Biochemist: The target is a fibroblast growth factor from stony corals (Scleractinia), possibly just one domain: MVFRLTEISGVDLLPRKRKLQCRNGHFLEVRPDGTVRGTKNNDSIYTVFHLNSVGPNIVTLWAAEARLYVGIDDRGNIVTSASKIPSCELREKLDTEFFTSLSKEFSPRRLHCLAISVQGKVRSSILTSSQNVQFITKRLH

The starting binder is a nanobody: QLQLVESGGGLVQAGGSMRLSCAASRNISLDIMGWHRQAPGKQRELVAKIEDGVTEYADSVKGRFTISRDNTKNTVYLQMNSLKVEDTAVYYCAALSHELLKAYWGQGTQVTVSS

This is the structural model for those sequences.
């Protein structure tokens, strides 16, 4: 029997430790006061996230230093929470250019993607093909 | 600037094996590398990806396909075993440069699996 490198014995025991860099260059950042923003500062400790699988293509984003989950609520607002609440369960989808989108679907036709604007403002977007919703989940060294 | 050239495609019988190669024009050790395929009338889909030794596969190829990278040769491989007619497609090598935040594609190589 040959195991794939991504196959773990039924359970993801270790989180994926990542920085999330938007295609426009901004890193997702969560500061201890709950501020969610984009930053060009790759060295910020507030850009480190733990991605944990909680179902097929469903992940949570845990801001490791701020100790907050990031989510999208049913009004499309970006929220943070110290507890893993349903708004924090995001769909992770890889596109054909290897960029990742992170989204919440509230009804069959209402999908909100995590986005960072070119000015560094973090929000949700219903535009699923914008560069502002495309992320690289960069591994830590 | 990154150029990718695929090779190794062709005709193969169902149940057979084939290895695709993708030669890159520069060092690729820091890039995400992968294979996509496009069957007639279908959208291009991810087949396999490798980043820093960590691999990921489409469900349809798990256990049959293996992606690997030889950084000394700037080459990525796709070993395809237990081939099925449904694996018939044009296979594309692809890379994502973390530095440039840009994807690069090869020209594709045809794989045809006959019954």
């Amino acid at each position: 029997m040959v195991f794939r490198l991504t196959e773990i014995s039924g359970v993801d025991l270790l989180p994926r430790k990542r920085k999330l860099q938007c295609r426009n260059g901004h890193f997702l950042e969560v500061r201890p006061d709950g501020t969610v923003r984009g930053t060009k500062n790759n060295d910020s400790i507030y850009t480190v996230f733990h991605l944990n699988s909680v179902g097929p293509n469903i992940v949570t984003l845990w801001a490791a230093e701020a100790r907050l989950y990031v989510g999208i609520d049913d009004r499309g607002n970006i929220v943070t929470s110290a507890s893993k609440i349903p708004s924090c369960e995001l769909r992770e989808k890889l596109d054909t250019e290897f960029f990742t989108s992170l989204s919440k679907e509230f009804s069959p036709r209402r999908l909100h993607c995590l986005a960072i604007s070119v000015q560094g403002k973090v929000r949700s977007s219903i535009l699923t093909s914008s560069q502002n919703v495309q992320f690289i989940t960069k591994r830590l060294h | 600037q990154l150029q990718l050239v695929e090779s190794g495609g062709g005709l193969v019988q169902a149940g057979g094996s084939m290895r695709l190669s993708c030669a890159a024009s520069r060092n690729i050790s820091l890039d995400i590398m992968g294979w996509h395929r496009q069957a007639p009338g279908k959208q291009r889909e991810l087949v396999a990806k490798i980043e820093d030794g960590v691999t990921e596969y489409a469900d349809s190829v798990k256990g049959r396909f293996t992606i690997s990278r030889d950084n000394t040769k700037n080459t990525v491989y796709l070993q395809m075993n237990s081939l099925k007619v449904e694996d018939t497609a044009v296979y594309y090598c692809a890379a994502l440069s973390h530095e440039l935040l840009k994807a690069y594609w090869g020209q594709g190589t045809q794989v045809t699996v006959s019954s």

Where do they meet?

Structural biologist: Numbering sequentially along each chain, the site spans target strands and loops at Q21 to G25, L94 to F99 and I136 to R139. The nanobody uses all three CDR loops and some framework. Every structure and outcome here comes from computed predictions, not measurements.

Biochemist: Would L to R at position 96 let the nanobody outcompete the starting design?

Structural biologist: No, it is predicted to lose. This CDR3 leucine rests against target F98, F99 and I136. Arginine yields no reliable pose, perhaps because its charge suits that greasy patch poorly.

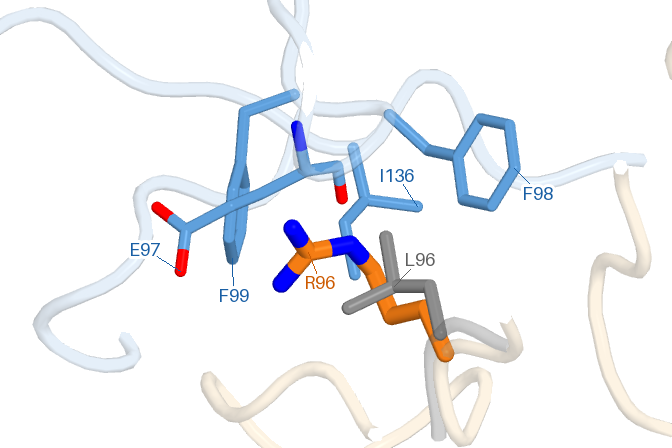
L to R at position 96, overlaid on the earlier pose, with the old side chain gray, the new orange, and target E97, F98, F99 and I136 blue. Each close-up shows one of several predicted models, with close polar atoms joined by dashes; the text goes by what most predictions agree on, which may be fewer bonds.

Biochemist: Suppose I order L to E at position 101. Should I expect better or worse binding?

Structural biologist: Worse; predicted binding drops. L101, in CDR3, touches target Q21, R23 and I136. Glutamate might seem a partner for R23, but the variant cannot be placed confidently, and the nonpolar contact may matter more.

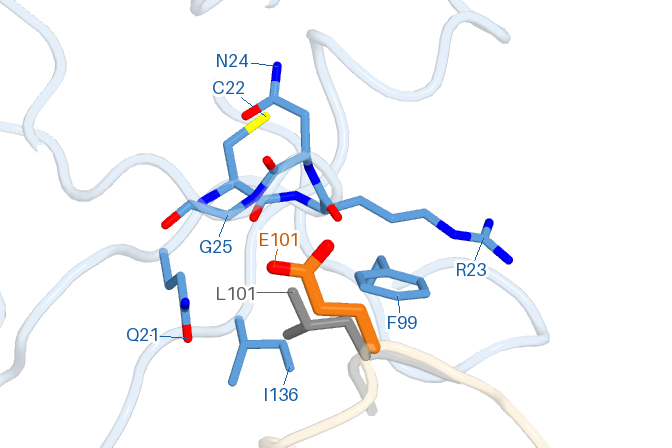
L to E at position 101, overlaid on the earlier pose near target Q21, R23 and I136.

Biochemist: Does L to I at position 101 undermine what the starting design does well?

Structural biologist: Yes, it is predicted to. The pose becomes uncertain even though isoleucine is similarly hydrophobic, suggesting that leucine's shape also matters against target Q21, R23 and I136.

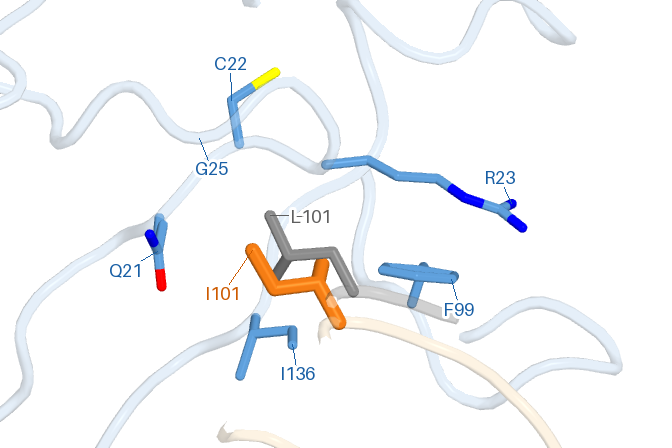
L to I at position 101, near target Q21, R23 and I136.

Biochemist: Is the target expected to be bound less tightly after H to F at position 98?

Structural biologist: No, far more tightly in the prediction, so this becomes the current lead. Both rings at this CDR3 position lie against target I136 and K138. The less polar phenylalanine probably suits the isoleucine and the lysine's hydrocarbon stem better. The gain comes despite binder L96 losing contact with target I136.

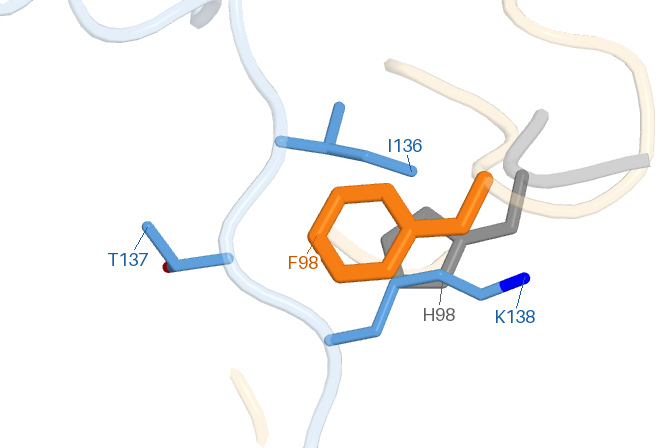
H to F at binder position 98, near target I136, T137 and K138.

Biochemist: Does L to T at position 101, with A to G at position 103, compromise the current lead?

Structural biologist: Yes, predicted binding falls sharply. In the lead, L101 meets target Q21, R23 and I136, while A103, also in CDR3, meets target E97. The variant has no dependable pose. Both mutations remove nonpolar surface, but their effects cannot be separated.

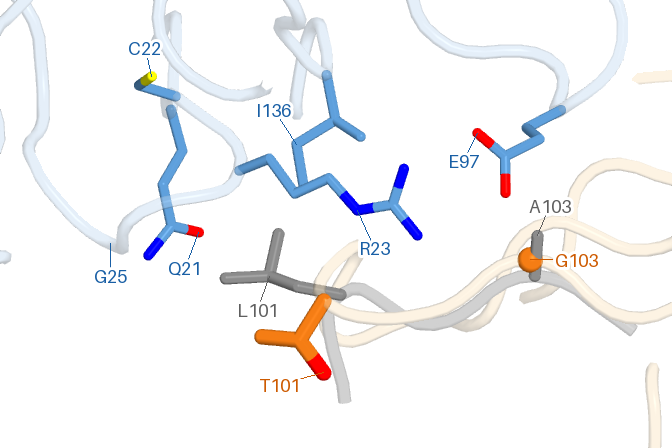
L to T at position 101 and A to G at position 103, overlaid on the earlier pose near target Q21, R23, E97 and I136.

Biochemist: Would A to F at position 94 outcompete the current lead?

Structural biologist: No, it is predicted to lose badly. Binder A94, in CDR3, sits against target F98. A ring probably cannot fit where that methyl group does, though the variant's placement is too uncertain to show a clash.

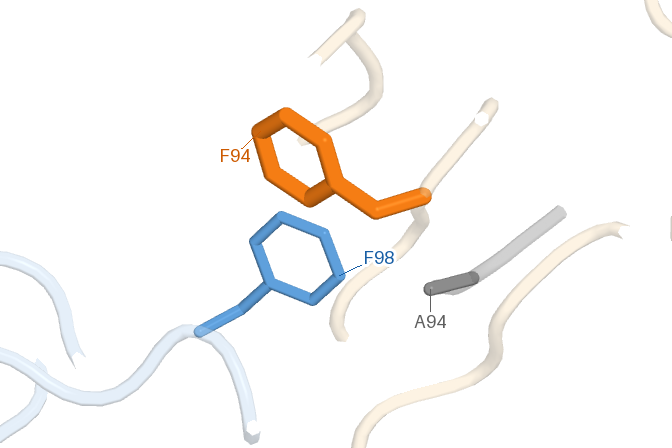
A to F at position 94, near target F98.

Biochemist: If I order G to P at position 34, is predicted binding better or worse?

Structural biologist: Much worse, as modelled. This CDR1 glycine only grazes target F98, and proline leaves no trustworthy pose. So slight a contact explains little; proline may instead distort the nanobody's backbone.

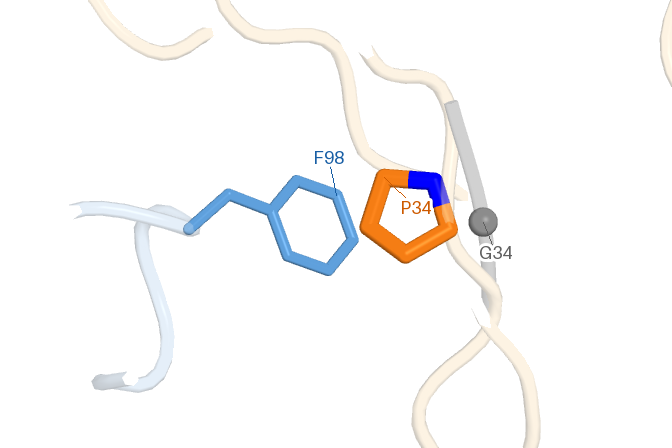
G to P at position 34, overlaid on the earlier pose near target F98.

Biochemist: Does I to L at position 32 undermine the current lead?

Structural biologist: Yes, severely, by the prediction. I32, in CDR1, presses against target F98, and with leucine the docking becomes uncertain. The two are isomers, so where the side chain branches seems to matter.

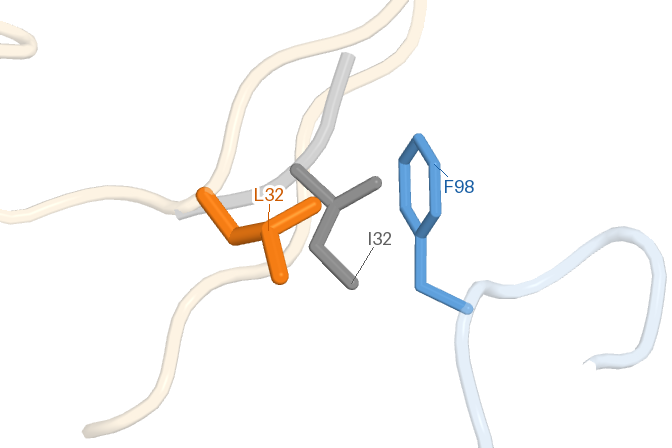
I to L at position 32, near target F98.

Biochemist: The next step pairs D to N at position 31 with V to I at position 54. Does the modelled grip loosen?

Structural biologist: No, it is predicted to tighten, and both mutations join the current lead. Position 31, in CDR1, makes no consistent target contact either way, and position 54, in CDR2, only brushes target R139 before and after. Binder D52 now meets R139 through a salt bridge rather than simple packing. That might help, but the mutated residues' own contacts don't explain the gain, and neither can be credited alone.

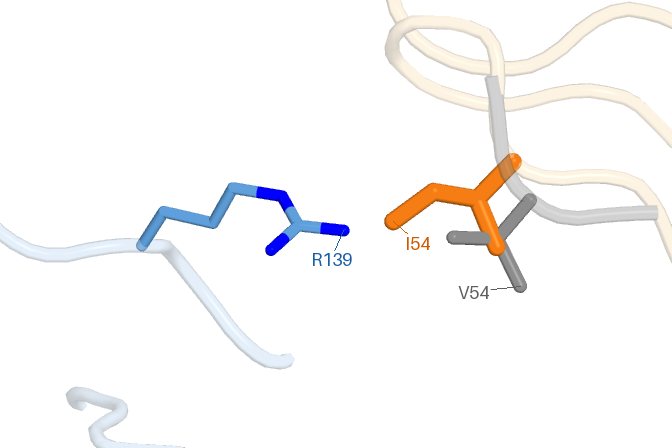
V to I at position 54, near target R139.

Biochemist: Does E to S at position 51, with D to S at position 52, compromise that lead?

Structural biologist: Yes, predicted binding suffers greatly. In the lead's CDR2, E51 skims target T137 and D52 pairs with target R139. The serines give no settled pose. Losing the salt bridge is a plausible cause, but two charges disappear together.

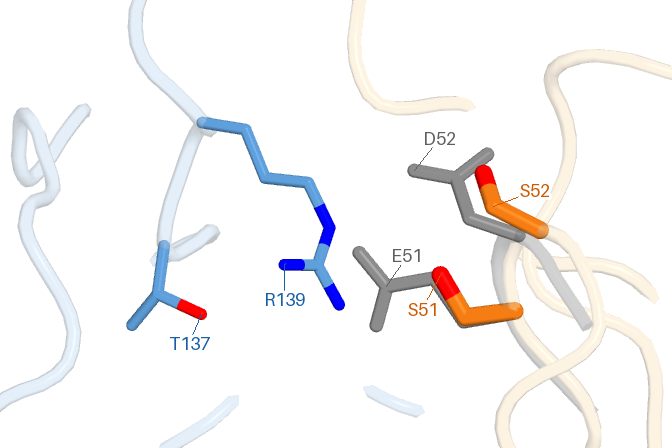
E to S at position 51 and D to S at position 52, overlaid on the earlier pose near target T137 and R139.

Biochemist: Would D to E at position 52 outcompete the current lead?

Structural biologist: Plausibly not; the predictions look evenly matched, so D52 stays. The longer glutamate trades the salt bridge with target R139 for a hydrogen bond to target H141. One polar contact may compensate for the other, so that particular bridge seems replaceable.

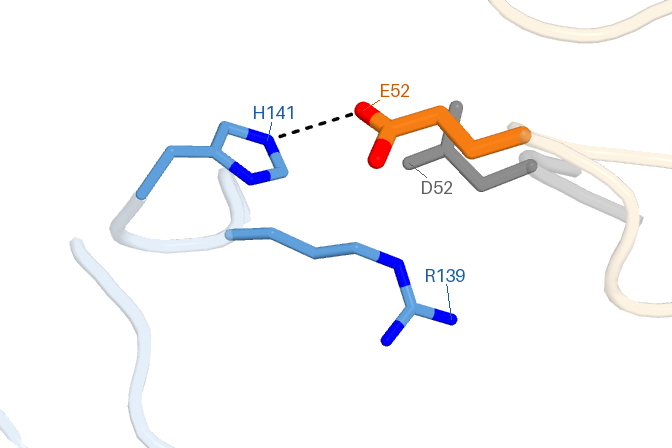
D to E at position 52, near target R139 and H141.

Biochemist: I'm weighing an order for E to K at position 51 with F to A at position 98. Better or worse?

Structural biologist: Far worse; computed binding drops steeply. Lysine reverses a charge beside target T137, alanine removes the ring lying on target I136 and K138, and no convincing pose emerges. The earlier gain from phenylalanine makes its removal a suspect, but this step doesn't isolate it.

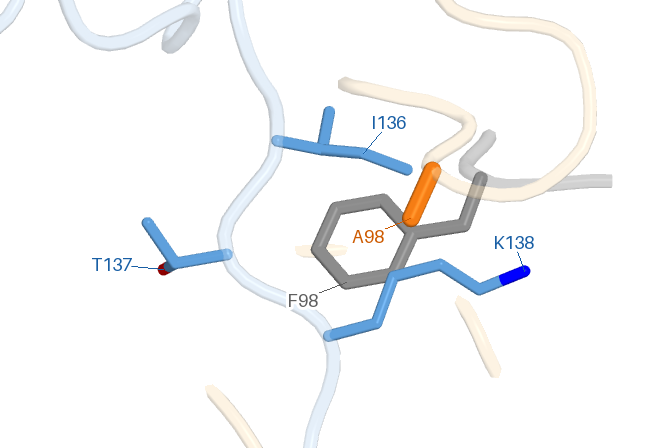
F to A at binder position 98, overlaid on the earlier pose near target I136, T137 and K138.

Biochemist: Does I to T at position 54 undermine the current lead?

Structural biologist: No, it is predicted to keep pace, and I54 stays. Either side chain only brushes target R139, which probably explains why a smaller, more polar residue is tolerated.

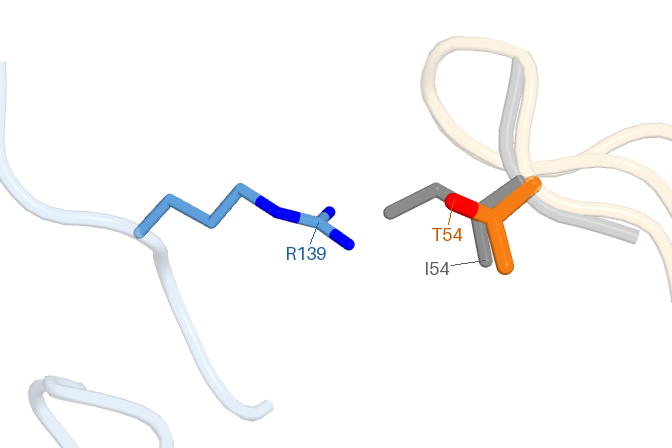
I to T at position 54, near target R139.

Biochemist: Should I expect the target to be held less tightly after L to V at position 96?

Structural biologist: Yes, far less tightly, as computed. Valine still touches target F98 and F99, but being shorter, it may fill the space less well. Binder L46 gains contact with target F98 while binder L101 loses target R23, suggesting that the interface shifts.

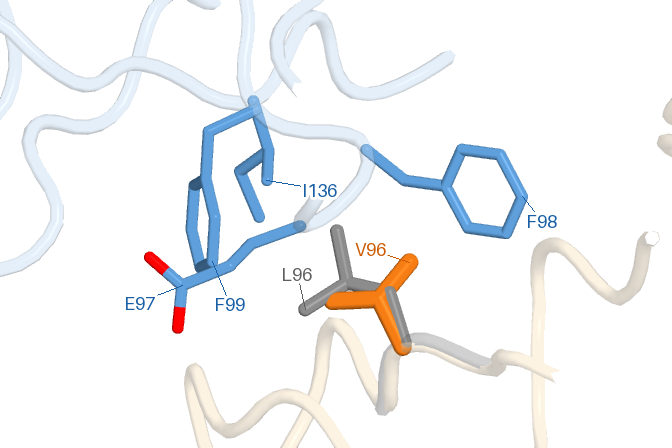
L to V at position 96, near target E97, F98, F99 and I136.

Biochemist: Does I to Q at position 32, with A to S at position 103, compromise the current lead?

Structural biologist: Yes, the predicted loss is large. Position 32 still meets target F98 and position 103 still meets target E97, but binder L101 loses target R23. More polar side chains may make poorer packing partners here, though I can't apportion the blame.

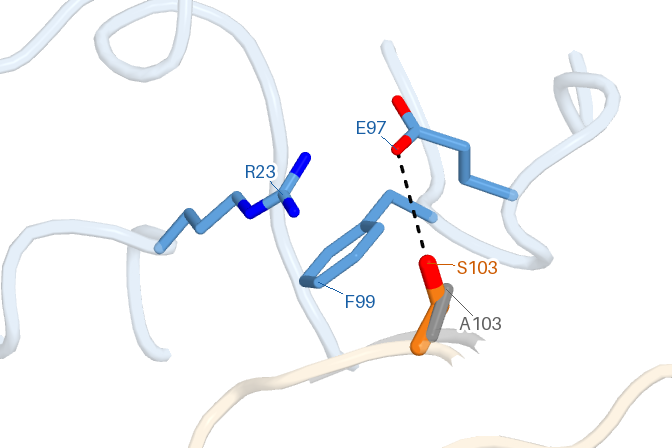
A to S at position 103, near target R23, E97 and F99.

Biochemist: Would I to K at position 32 outcompete the current lead?

Structural biologist: No, it is expected to lose. Lysine keeps the contact with target F98 and adds a hydrogen bond to that residue's backbone. This may explain why it costs less than leucine does, while still not replacing isoleucine's fit.

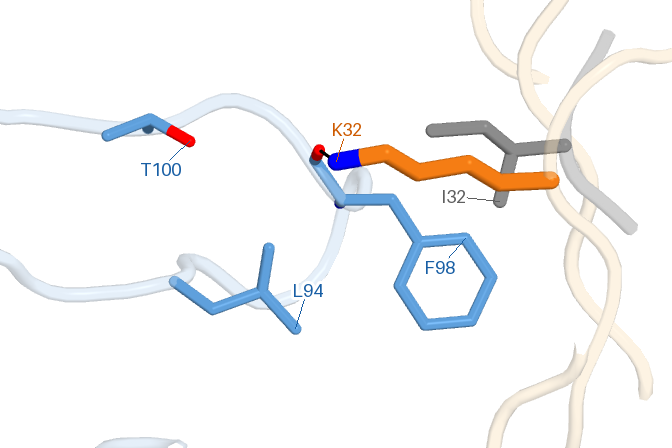
I to K at position 32, near target L94, F98 and T100.

Biochemist: And if I order A to K at position 103, is it better or worse?

Structural biologist: Much worse; predicted binding falls heavily. A103 lies against target E97, so lysine might seem to offer a salt bridge, yet the variant finds no reliable pose. There may be too little room, and nearby target R23 could repel it.

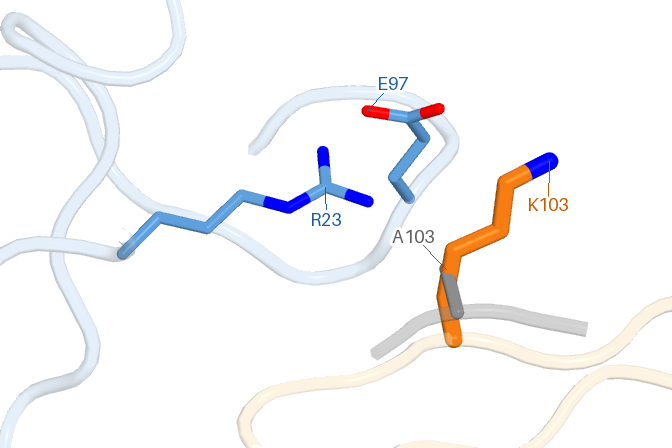
A to K at position 103, near target R23 and E97.

Biochemist: Which design comes out best overall?

Structural biologist: The one carrying H to F at position 98, D to N at position 31 and V to I at position 54. It is predicted to bind far better than the start, with a confidently modelled interface: QLQLVESGGGLVQAGGSMRLSCAASRNISLNIMGWHRQAPGKQRELVAKIEDGITEYADSVKGRFTISRDNTKNTVYLQMNSLKVEDTAVYYCAALSFELLKAYWGQGTQVTVSS

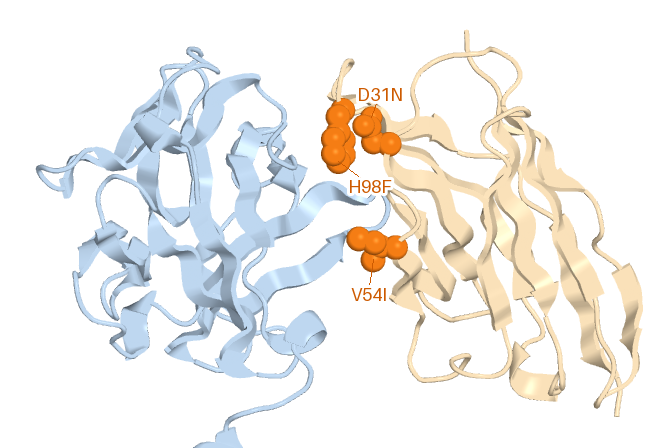
The final complex, with the target pale blue, the binder pale orange and the side chains that differ from the start as orange spheres.

Biochemist: So what does this target want from a binder?

Structural biologist: The predictions favor closely fitted, mostly nonpolar packing around target F98: isoleucine at binder position 32, a small alanine at 94 and leucine at 96, with H36 and K49 alongside. Binder framework residues L46 and W105 cover neighboring target L94 and T96. They also favor phenylalanine at binder position 98 against target I136 and K138, the clearest single gain, plus leucine at 101 against target Q21, R23 and I136, and alanine at 103 beside target E97.

Near target R139 there is more freedom: either acidic residue serves at binder position 52, and either isoleucine or threonine at 54. The predictions argue against replacing both acids at 51 and 52 with serine, adding charge at 32, 96 or 101, adding bulk at 94 or 103, and putting proline at 34. Even conservative swaps at 32, 96 and 101 fare worse, so shape appears to matter along with hydrophobicity.